A glutamate on one of the target's strands stood out in this binding site, with much of a nanobody's CDR2 loop gathered around it. The target was the Na+-translocating membrane potential-generating system MpsC domain-containing protein from Clostridium, and the binder was a 126-residue VHH.

Target sequence: MKKYNERIIRIASELMGFSYKLNSNKFDITVESIEDKTVIDFKVYNATITEKKLKEIEDLLSSPRLHEIEEYYWNLSGNDIINTELDLVGMMVDESIVNYDKENHILYIKLIRLF

Starting binder: AVQLQASGGGFVQPGGSLRLSCAASGFTFSDYAMGWFRQAPGKEREFVSAISRLDGYPYYADSVKGRFTISRDNSKNTVYLQMNSLRAEDTATYYCARNNRKVFSWRSWDDEYVVWGQGTQVTVSS

Modelled complex:
Amino acid sequence: MKKYNERIIRIASELMGFSYKLNSNKFDITVESIEDKTVIDFKVYNATITEKKLKEIEDLLSSPRLHEIEEYYWNLSGNDIINTELDLVGMMVDESIVNYDKENHILYIKLIRLF
Amino acid sequence: AVQLQASGGGFVQPGGSLRLSCAASGFTFSDYAMGWFRQAPGKEREFVSAISRLDGYPYYADSVKGRFTISRDNSKNTVYLQMNSLRAEDTATYYCARNNRKVFSWRSWDDEYVVWGQGTQVTVSS
């Protein structure tokens, strides 16, 4: 589905923007589409994240999936309408899994988007 | 009516194994993450393990890592807890619960947890 793939590309773009804001020198994004869902594995390396920042990340990803709003915001330009990269990601996915490996400084986010 | 029915508890020797099951009804099981908690007499209820709704991603409390395995079968509306290498300190009533959060993380479970099954007793003793 053409619009489905464009939203996956948008999610990846927002994750890249987020990783740059963390001043990380390395991140991975892996995308796998299986049956009726897409799984996105995102790792940010060399990320020092405070407990407060980690809670903010989780809160932003908690935005409900908004199928009708997705169409509206997709057609608008710029970040003036949506606060942060992860808020947009949250609205486009059905499940987010967040792990922070404090010992190795790796932030891991796994995202599930159903068709 | 939403219901969670935990079962599979019992009396077992140290080093033994048990498998707990939690059957769910009255809601769309695949829409929710599920968790296992336990409570020993005179203690607060503590987190044991949880599993995410779509990916089946597991978390474990440090005290049970490597010994317990959580799994789910959405076709049977059931979550399981395989408990191996049981110890006396694992003695507790075990509860399954439904997680209402969209974001699944290793952090603490929210006090706003709203659906709990009846517990099943696990007793580990010589």
């Amino acid at each position: 589905m053409k619009k489905y793939n464009e939203r996956i590309i948008r999610i990846a773009s927002e994750l890249m923007g987020f990783s740059y804001k963390l001043n990380s020198n390395k991140f991975d994004i892996t995308v796998e589409s299986i049956e009726d869902k897409t799984v996105i594995d995102f790792k940010v390396y060399n990320a020092t994240i405070t407990e407060k920042k980690l809670k903010e990340i989780e809160d932003l990803l908690s935005s409900p999936r908004l199928h009708e709003i997705e169409e509206y915001y997709w057609n608008l330009s710029g970040n003036d309408i949506i606060n942060t990269e992860l808020d947009l990601v949250g609205m486009m996915v059905d499940e987010s899994i967040v792990n922070y490996d404090k010992e190795n400084h790796i932030l891991y986010i796994k995202l599930i988007r159903l068709f | 009516a939403v219901q969670l029915q935990a079962s599979g508890g019992g009396f077992v020797q140290p080093g033994g194994s048990l498998r707990l099951s939690c059957a769910a009804s009255g809601f769309t099981f695949s829409d929710y993450a599920m968790g296992w908690f336990r409570q020993a007499p005179g203690k607060e209820r503590e987190f044991v393990s949880a599993i995410s709704r779509l990916d089946g991603y597991p978390y474990y409390a440090d005290s049970v890592k490597g010994r317990f395995t959580i799994s789910r079968d959405n076709s049977k509306n059931t979550v399981y807890l395989q408990m191996n290498s049981l110890r006396a300190e694992d003695t507790a009533t075990y509860y399954c619960a439904r997680n209402n959060r969209k974001v699944f993380s290793w952090r603490s479970w929210d006090d706003e947890y709203v659906v709990w099954g009846q517990g099943t007793q696990v007793t580990v003793s010589s």

That glutamate was Glu95, with each chain numbered sequentially rather than by an antibody scheme. The binder's CDR3 lay along the same strand and reached a neighboring helix. Every structure and every effect on binding described here came from computation, not experiment. Each design was compared with its parent, the best binder up to that point.

## Design 1: S52R/F104W

Binder Ser52 hydrogen-bonded to target Glu95, Phe104 paired its backbone with target Ser96 and Val98, and both touched Ile97. Predicted binding after S52R/F104W was far weaker. No reliable pose emerged. The larger side chains may have crowded the strand, but neither could be blamed alone.

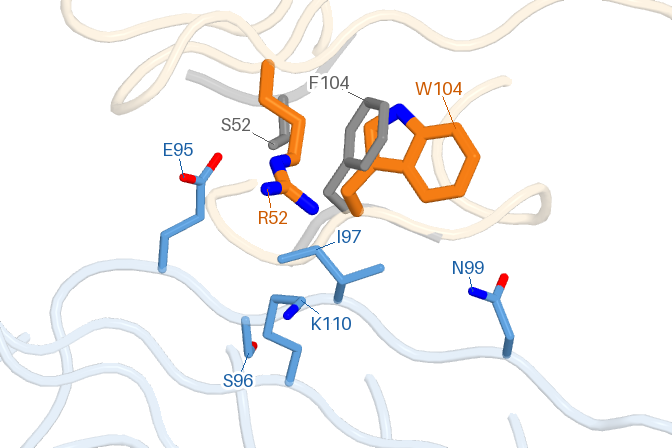
S52R/F104W near target Glu95, Ser96 and Ile97, with old side chains gray, new ones orange and target residues blue. The close-ups each come from a single predicted structure, whose polar contacts are dashed; some don't hold up in repeat predictions, and the text doesn't count them.

## Design 2: L54V/R107H

Binder Leu54 rested against target Asp94, Glu95, Ile112 and Leu114, while Arg107 formed salt bridges with target Glu51 and Glu58. The computed verdict on L54V/R107H was strongly destabilizing for binding. The binder could not be placed confidently, so lost packing from the shorter, branched valine was only one possible cause.

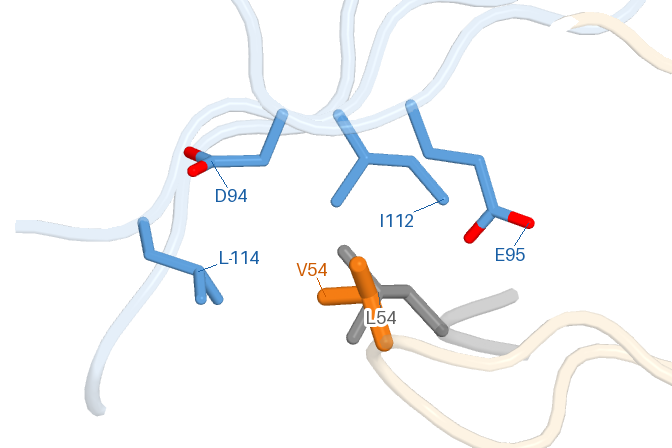
L54V beside target Asp94, Glu95, Ile112 and Leu114.

## Design 3: Y57L/W106S

Binder Tyr57 touched target Ile97 and Tyr108 and hydrogen-bonded to Asn99, against which binder Trp106 also lay. With Y57L/W106S introduced, the prediction was impaired binding. The pose was too uncertain to show what removing either aromatic side chain had done.

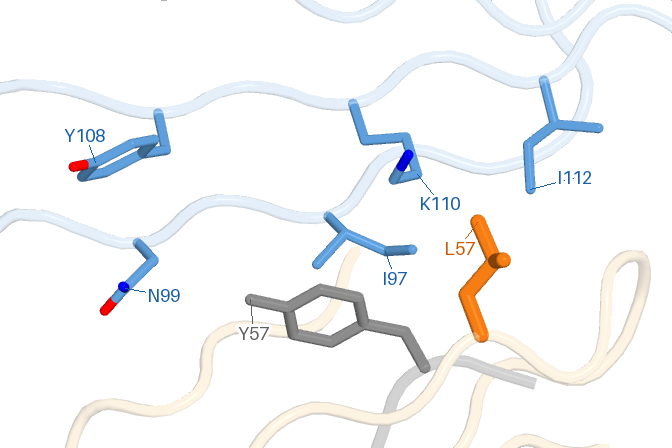
Y57L near target Ile97, Asn99 and Tyr108.

## Design 4: K102I/S105H

Binder Lys102 hydrogen-bonded to the backbone of target Ser63, Gly90 and Val93, and Ser105 to Glu58 on the target's helix. With K102I/S105H, modelled binding suffered. No dependable pose was found, leaving both lost hydrogen bonds and crowding by histidine as candidate explanations.

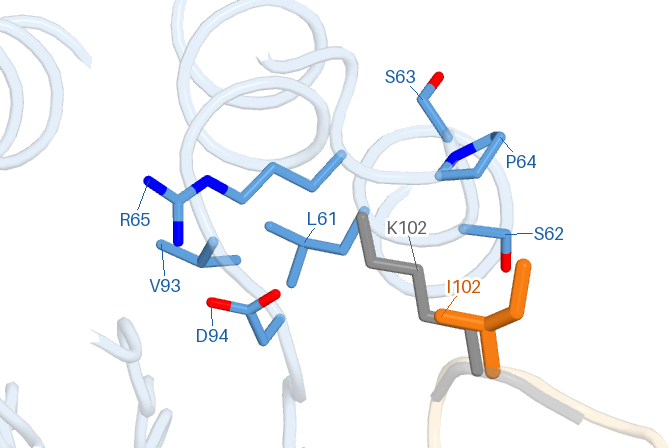
K102I among target Ser62, Ser63, Val93 and Asp94.

## Design 5: R101S

Binder Arg101, in CDR3, had no consistent partner on the target. Predicted binding after R101S was about the same. Serine found no partner either, and binder Ser52 lost its hydrogen bond to target Glu95. In this parent, the arginine apparently contributed little.

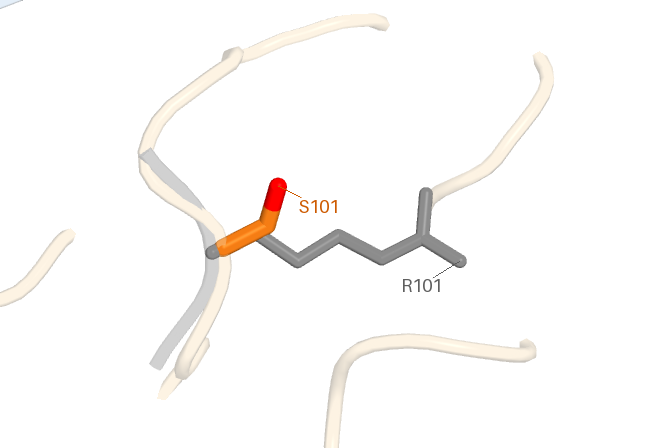
R101S, with no target residue close enough to draw.

## Design 6: R107A

Binder Arg107 paired with target Glu51 and Glu58 and leaned on the target's Leu54. The computed verdict on R107A was roughly neutral. Alanine kept none of these contacts. Salt bridges often barely repay the cost of taking their charges out of water, which may have been the case here.

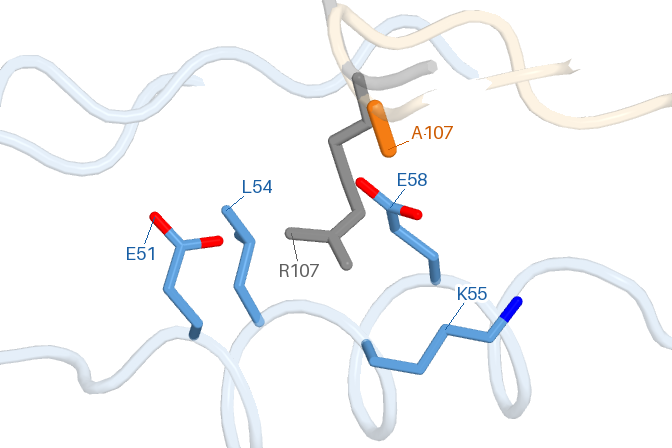
R107A facing target Glu51, Leu54 and Glu58.

## Design 7: Y57H

Binder Tyr57 reached from CDR2 to target Ile97, Asn99 and Tyr108. When Y57H was introduced, the prediction was weaker binding. Histidine retained only Ile97. Elsewhere, binder Ser52 lost its hydrogen bond to target Glu95, and Arg101 gained one to target Ser62. The smaller, more polar ring may have given up contacts without a useful replacement.

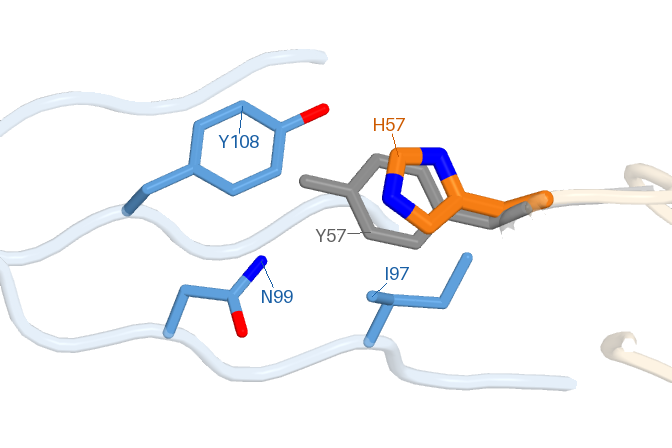
Y57H beside target Ile97, Asn99 and Tyr108.

## Design 8: K102D

Besides bonding to the target's backbone, binder Lys102 lay against target Ser62, Val93 and Asp94. Under K102D, modelled binding was essentially unaffected. Aspartate touched target Ser62 and Pro64, and binder Asp55 left target Ile97. Tolerance of a charge reversal suggested that the lysine's hydrogen bonds were worth little overall.

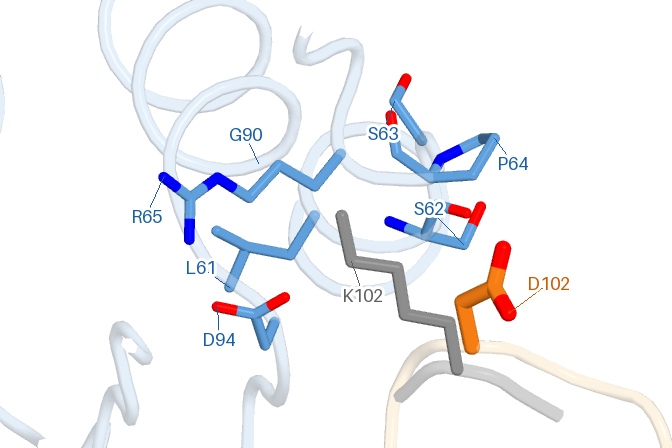
K102D near target Ser62, Pro64, Gly90 and Asp94.

## Design 9: K102V

Binder Lys102, with its reach to target Ser63, Gly90 and Val93, was next replaced by a short hydrophobic residue. Predicted binding after K102V was about the same. Valine only grazed target Asp94 and Ser96. This tolerance made S105H the likelier culprit in design 4, although it was never tested alone.

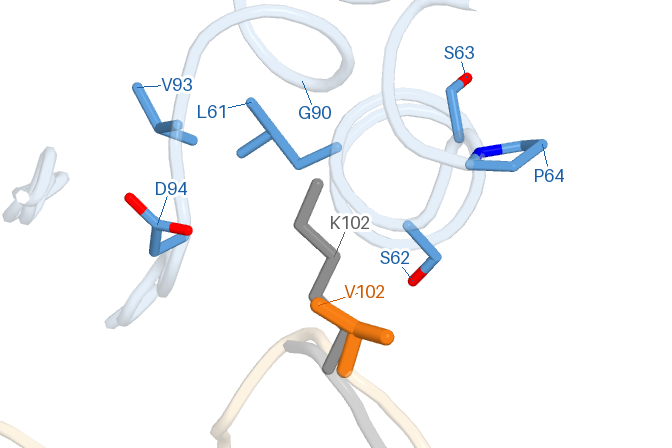
K102V near target Ser63, Gly90, Val93 and Asp94.

## Design 10: W106N

Binder Trp106 laid its large ring against target Asn99. The computed verdict on W106N was stabilizing for binding, and this design became the parent. Asparagine kept the contact and added a hydrogen bond to Asn99. Binder Val103 gained target Val98, while Lys102 lost its packing against target Val93 and Asp94. A small amide probably suited this polar partner better than an indole did.

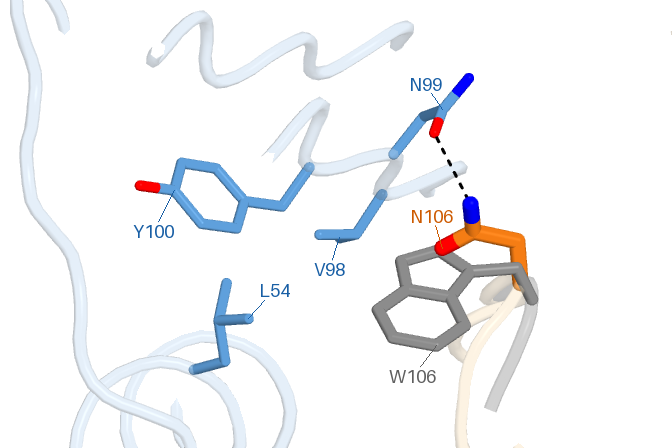
W106N beside target Val98, Asn99 and Tyr100.

## Design 11: R53H/Y57V

Binder Arg53 hydrogen-bonded to the backbone of target Asp94 and, through its own backbone, to Glu95. Binder Tyr57 still touched target Ile97 and Tyr108 but no longer bonded to Asn99. With R53H/Y57V introduced, the prediction was improved binding, and both mutations were carried forward.

His53 lay against target Glu95 and hydrogen-bonded to it, while Val57 just brushed target Lys110. Binder Tyr59 gained contact with target Ile97 as Ser52 lost it. Binder Leu54 and Asp55 lost their backbone bonds to Glu95, and Asp55 now sat near that like charge. The gain may have come from the loop resettling, but this design could not separate the mutations.

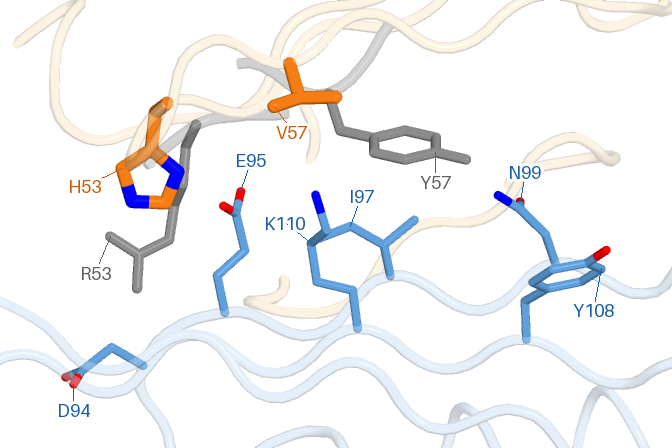
R53H/Y57V near target Asp94, Glu95, Ile97 and Lys110.

## Design 12: D55E

Binder Asp55 touched target Ile112 and sat close to the negative charge of Glu95. With D55E, modelled binding suffered. Glutamate formed a salt bridge with target Lys37, made a backbone hydrogen bond to Glu95, and touched Ile97 and Ile112. However, binder Tyr59 lost target Ile97, and Lys102 and Val103 lost their contacts with target Ser96. These losses may have outweighed the gains.

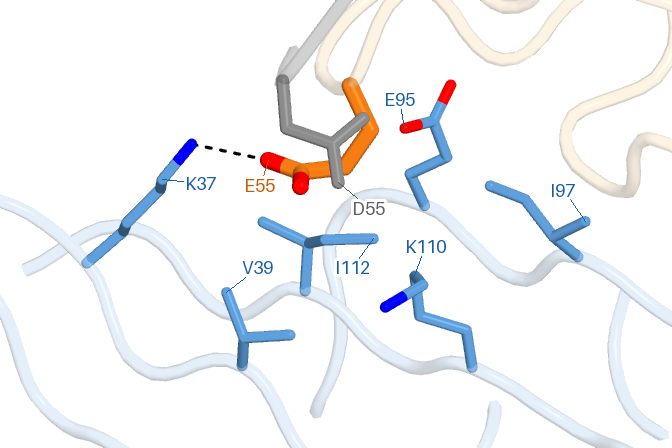
D55E among target Lys37, Glu95, Ile97 and Ile112.

## Design 13: Y113N

Binder Tyr113, late in CDR3, made no lasting contact with the target. Predicted binding after Y113N was stronger, and the mutation joined the parent. Asparagine made no lasting contact either, so the contacts did not explain the gain.

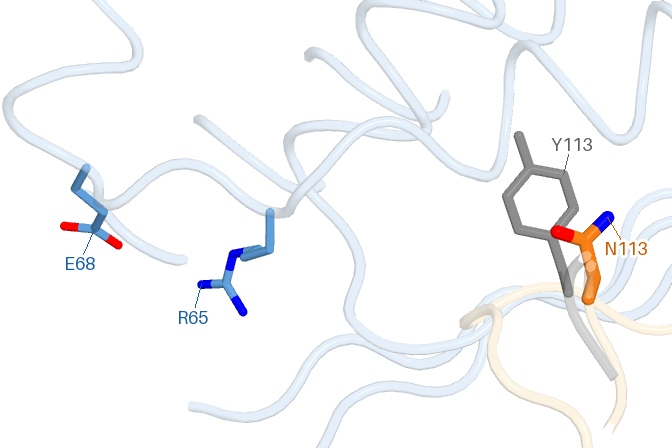
Y113N with target Arg65 and Glu68.

## Design 14: D55E

In the new parent, binder Asp55 formed a salt bridge with target Lys110 while remaining near Glu95 and Ile112. The computed verdict on D55E was destabilizing for binding. Glutamate kept only Ile112, and binder Ser52 lost its bond to target Glu95. Setbacks in two parents, with charge unchanged, suggested that aspartate's shorter length fitted better.

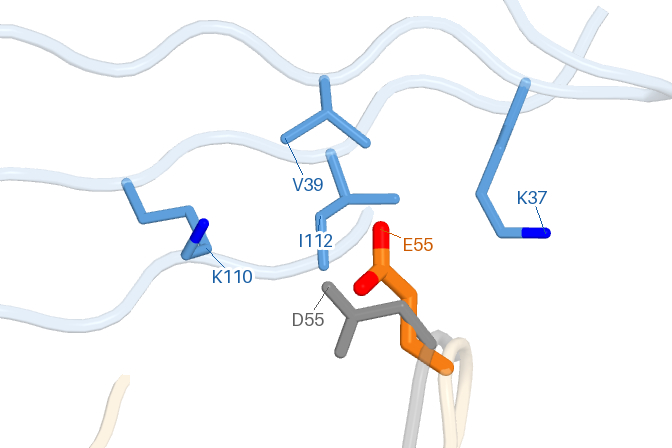
D55E near target Lys37, Lys110 and Ile112.

## Design 15: H53R

Binder His53 touched and hydrogen-bonded to target Glu95. When H53R restored the original residue, the prediction was little change, and the parent kept histidine. Arginine contacted Glu95 and regained the backbone of target Asp94, while binder Ser105 lost its bond to target Glu58. Either residue apparently served, hinting that Y57V mattered more in design 11, although the background had since changed.

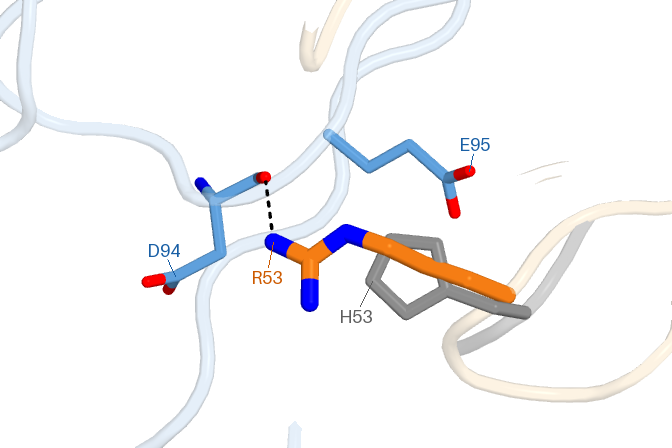
H53R beside target Asp94 and Glu95.

## Design 16: R101Q/D110I

By now binder Arg101 formed a salt bridge with target Asp59 and hydrogen-bonded to the backbone of Glu58, while binder Asp110 paired with target Lys55. With R101Q/D110I, modelled binding suffered greatly. No trustworthy pose remained. Removing charges complementary to the helix was a plausible cause, with each mutation's share unknown.

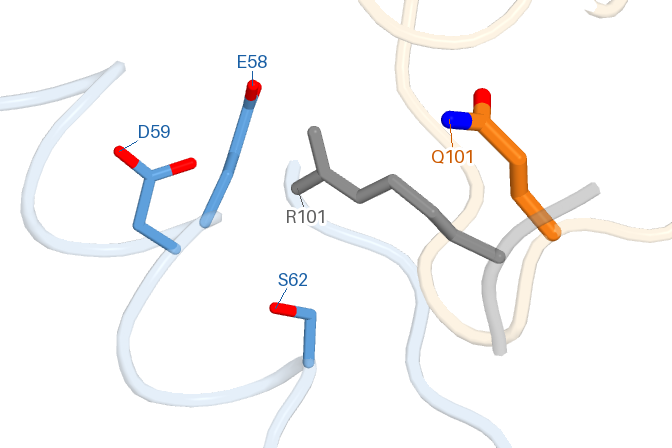
R101Q facing target Glu58, Asp59 and Ser62.

## Design 17: R101G

Here binder Arg101, the partner of target Glu58 and Asp59, was changed alone. Predicted binding after R101G was far weaker. Glycine had no stable target contact, and new packing by binder residues 102 to 104 did not compensate. Unlike design 5, this mutation removed an arginine that was engaged with the helix, which probably explained the difference. Glycine may also have loosened the loop.

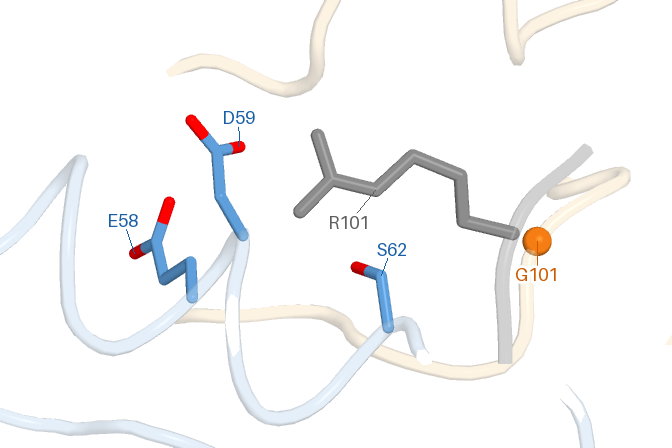
R101G facing target Glu58, Asp59 and Ser62.

## Design 18: F29V

Binder Phe29, in CDR1, had no persistent contact with the target. The computed verdict on F29V was roughly neutral, and the mutation was not kept. Valine also lacked a partner. Target Glu95 traded a hydrogen bond with binder His53 for one with the backbone of binder Leu54, apparently an even exchange.

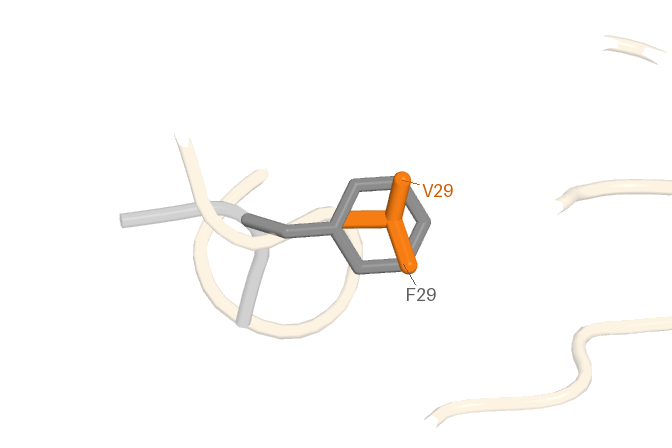
F29V, with no target residue close enough to draw.

## What the predictions favored

The best binder was design 13, carrying R53H/Y57V/W106N/Y113N. Its predicted binding was far better than that of the starting nanobody, and its interface was modelled with moderate confidence.

Final binder: AVQLQASGGGFVQPGGSLRLSCAASGFTFSDYAMGWFRQAPGKEREFVSAISHLDGVPYYADSVKGRFTISRDNSKNTVYLQMNSLRAEDTATYYCARNNRKVFSNRSWDDENVVWGQGTQVTVSS

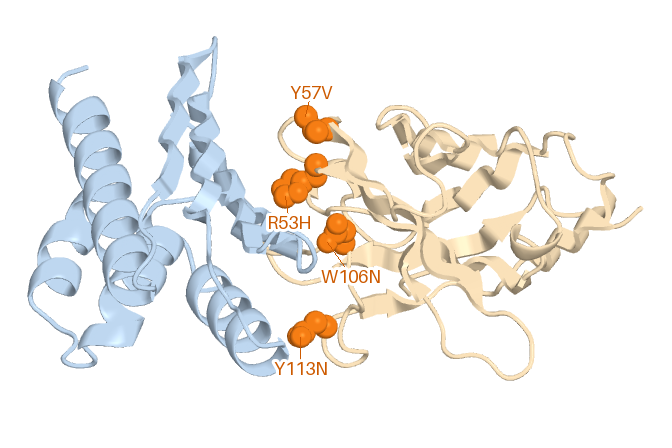
The final complex, with the target pale blue, the binder pale orange and the side chains of R53H/Y57V/W106N/Y113N as orange spheres.

The predictions favored a CDR3 that paired its backbone with the target strand, through binder Lys102 and Phe104 against target Ser96 and Val98. Position 102 tolerated quite different side chains in the starting binder, while position 106 did better with asparagine than tryptophan opposite target Asn99. Along the helix, the favored binder placed Arg101 against target Asp59 and Asp110 against target Lys55. The evidence was firmer for Arg101, which seemed to matter once it was engaged. Binder Arg107 was dispensable when tested alone.

In CDR2, the favored arrangement was a small Ser52 and histidine or arginine at 53 beside target Glu95, a hydrophobic Leu54 against target Ile112 and Leu114, and a short, acidic Asp55 near target Lys110. Binder Val57 and Asn113 belonged to the best design despite little or no contact.

The predictions argued against glutamate at binder position 55, histidine at 57 and glycine at 101. On the weaker evidence of paired mutations, they also discouraged enlarging positions 52, 104 and 105 or shortening position 54.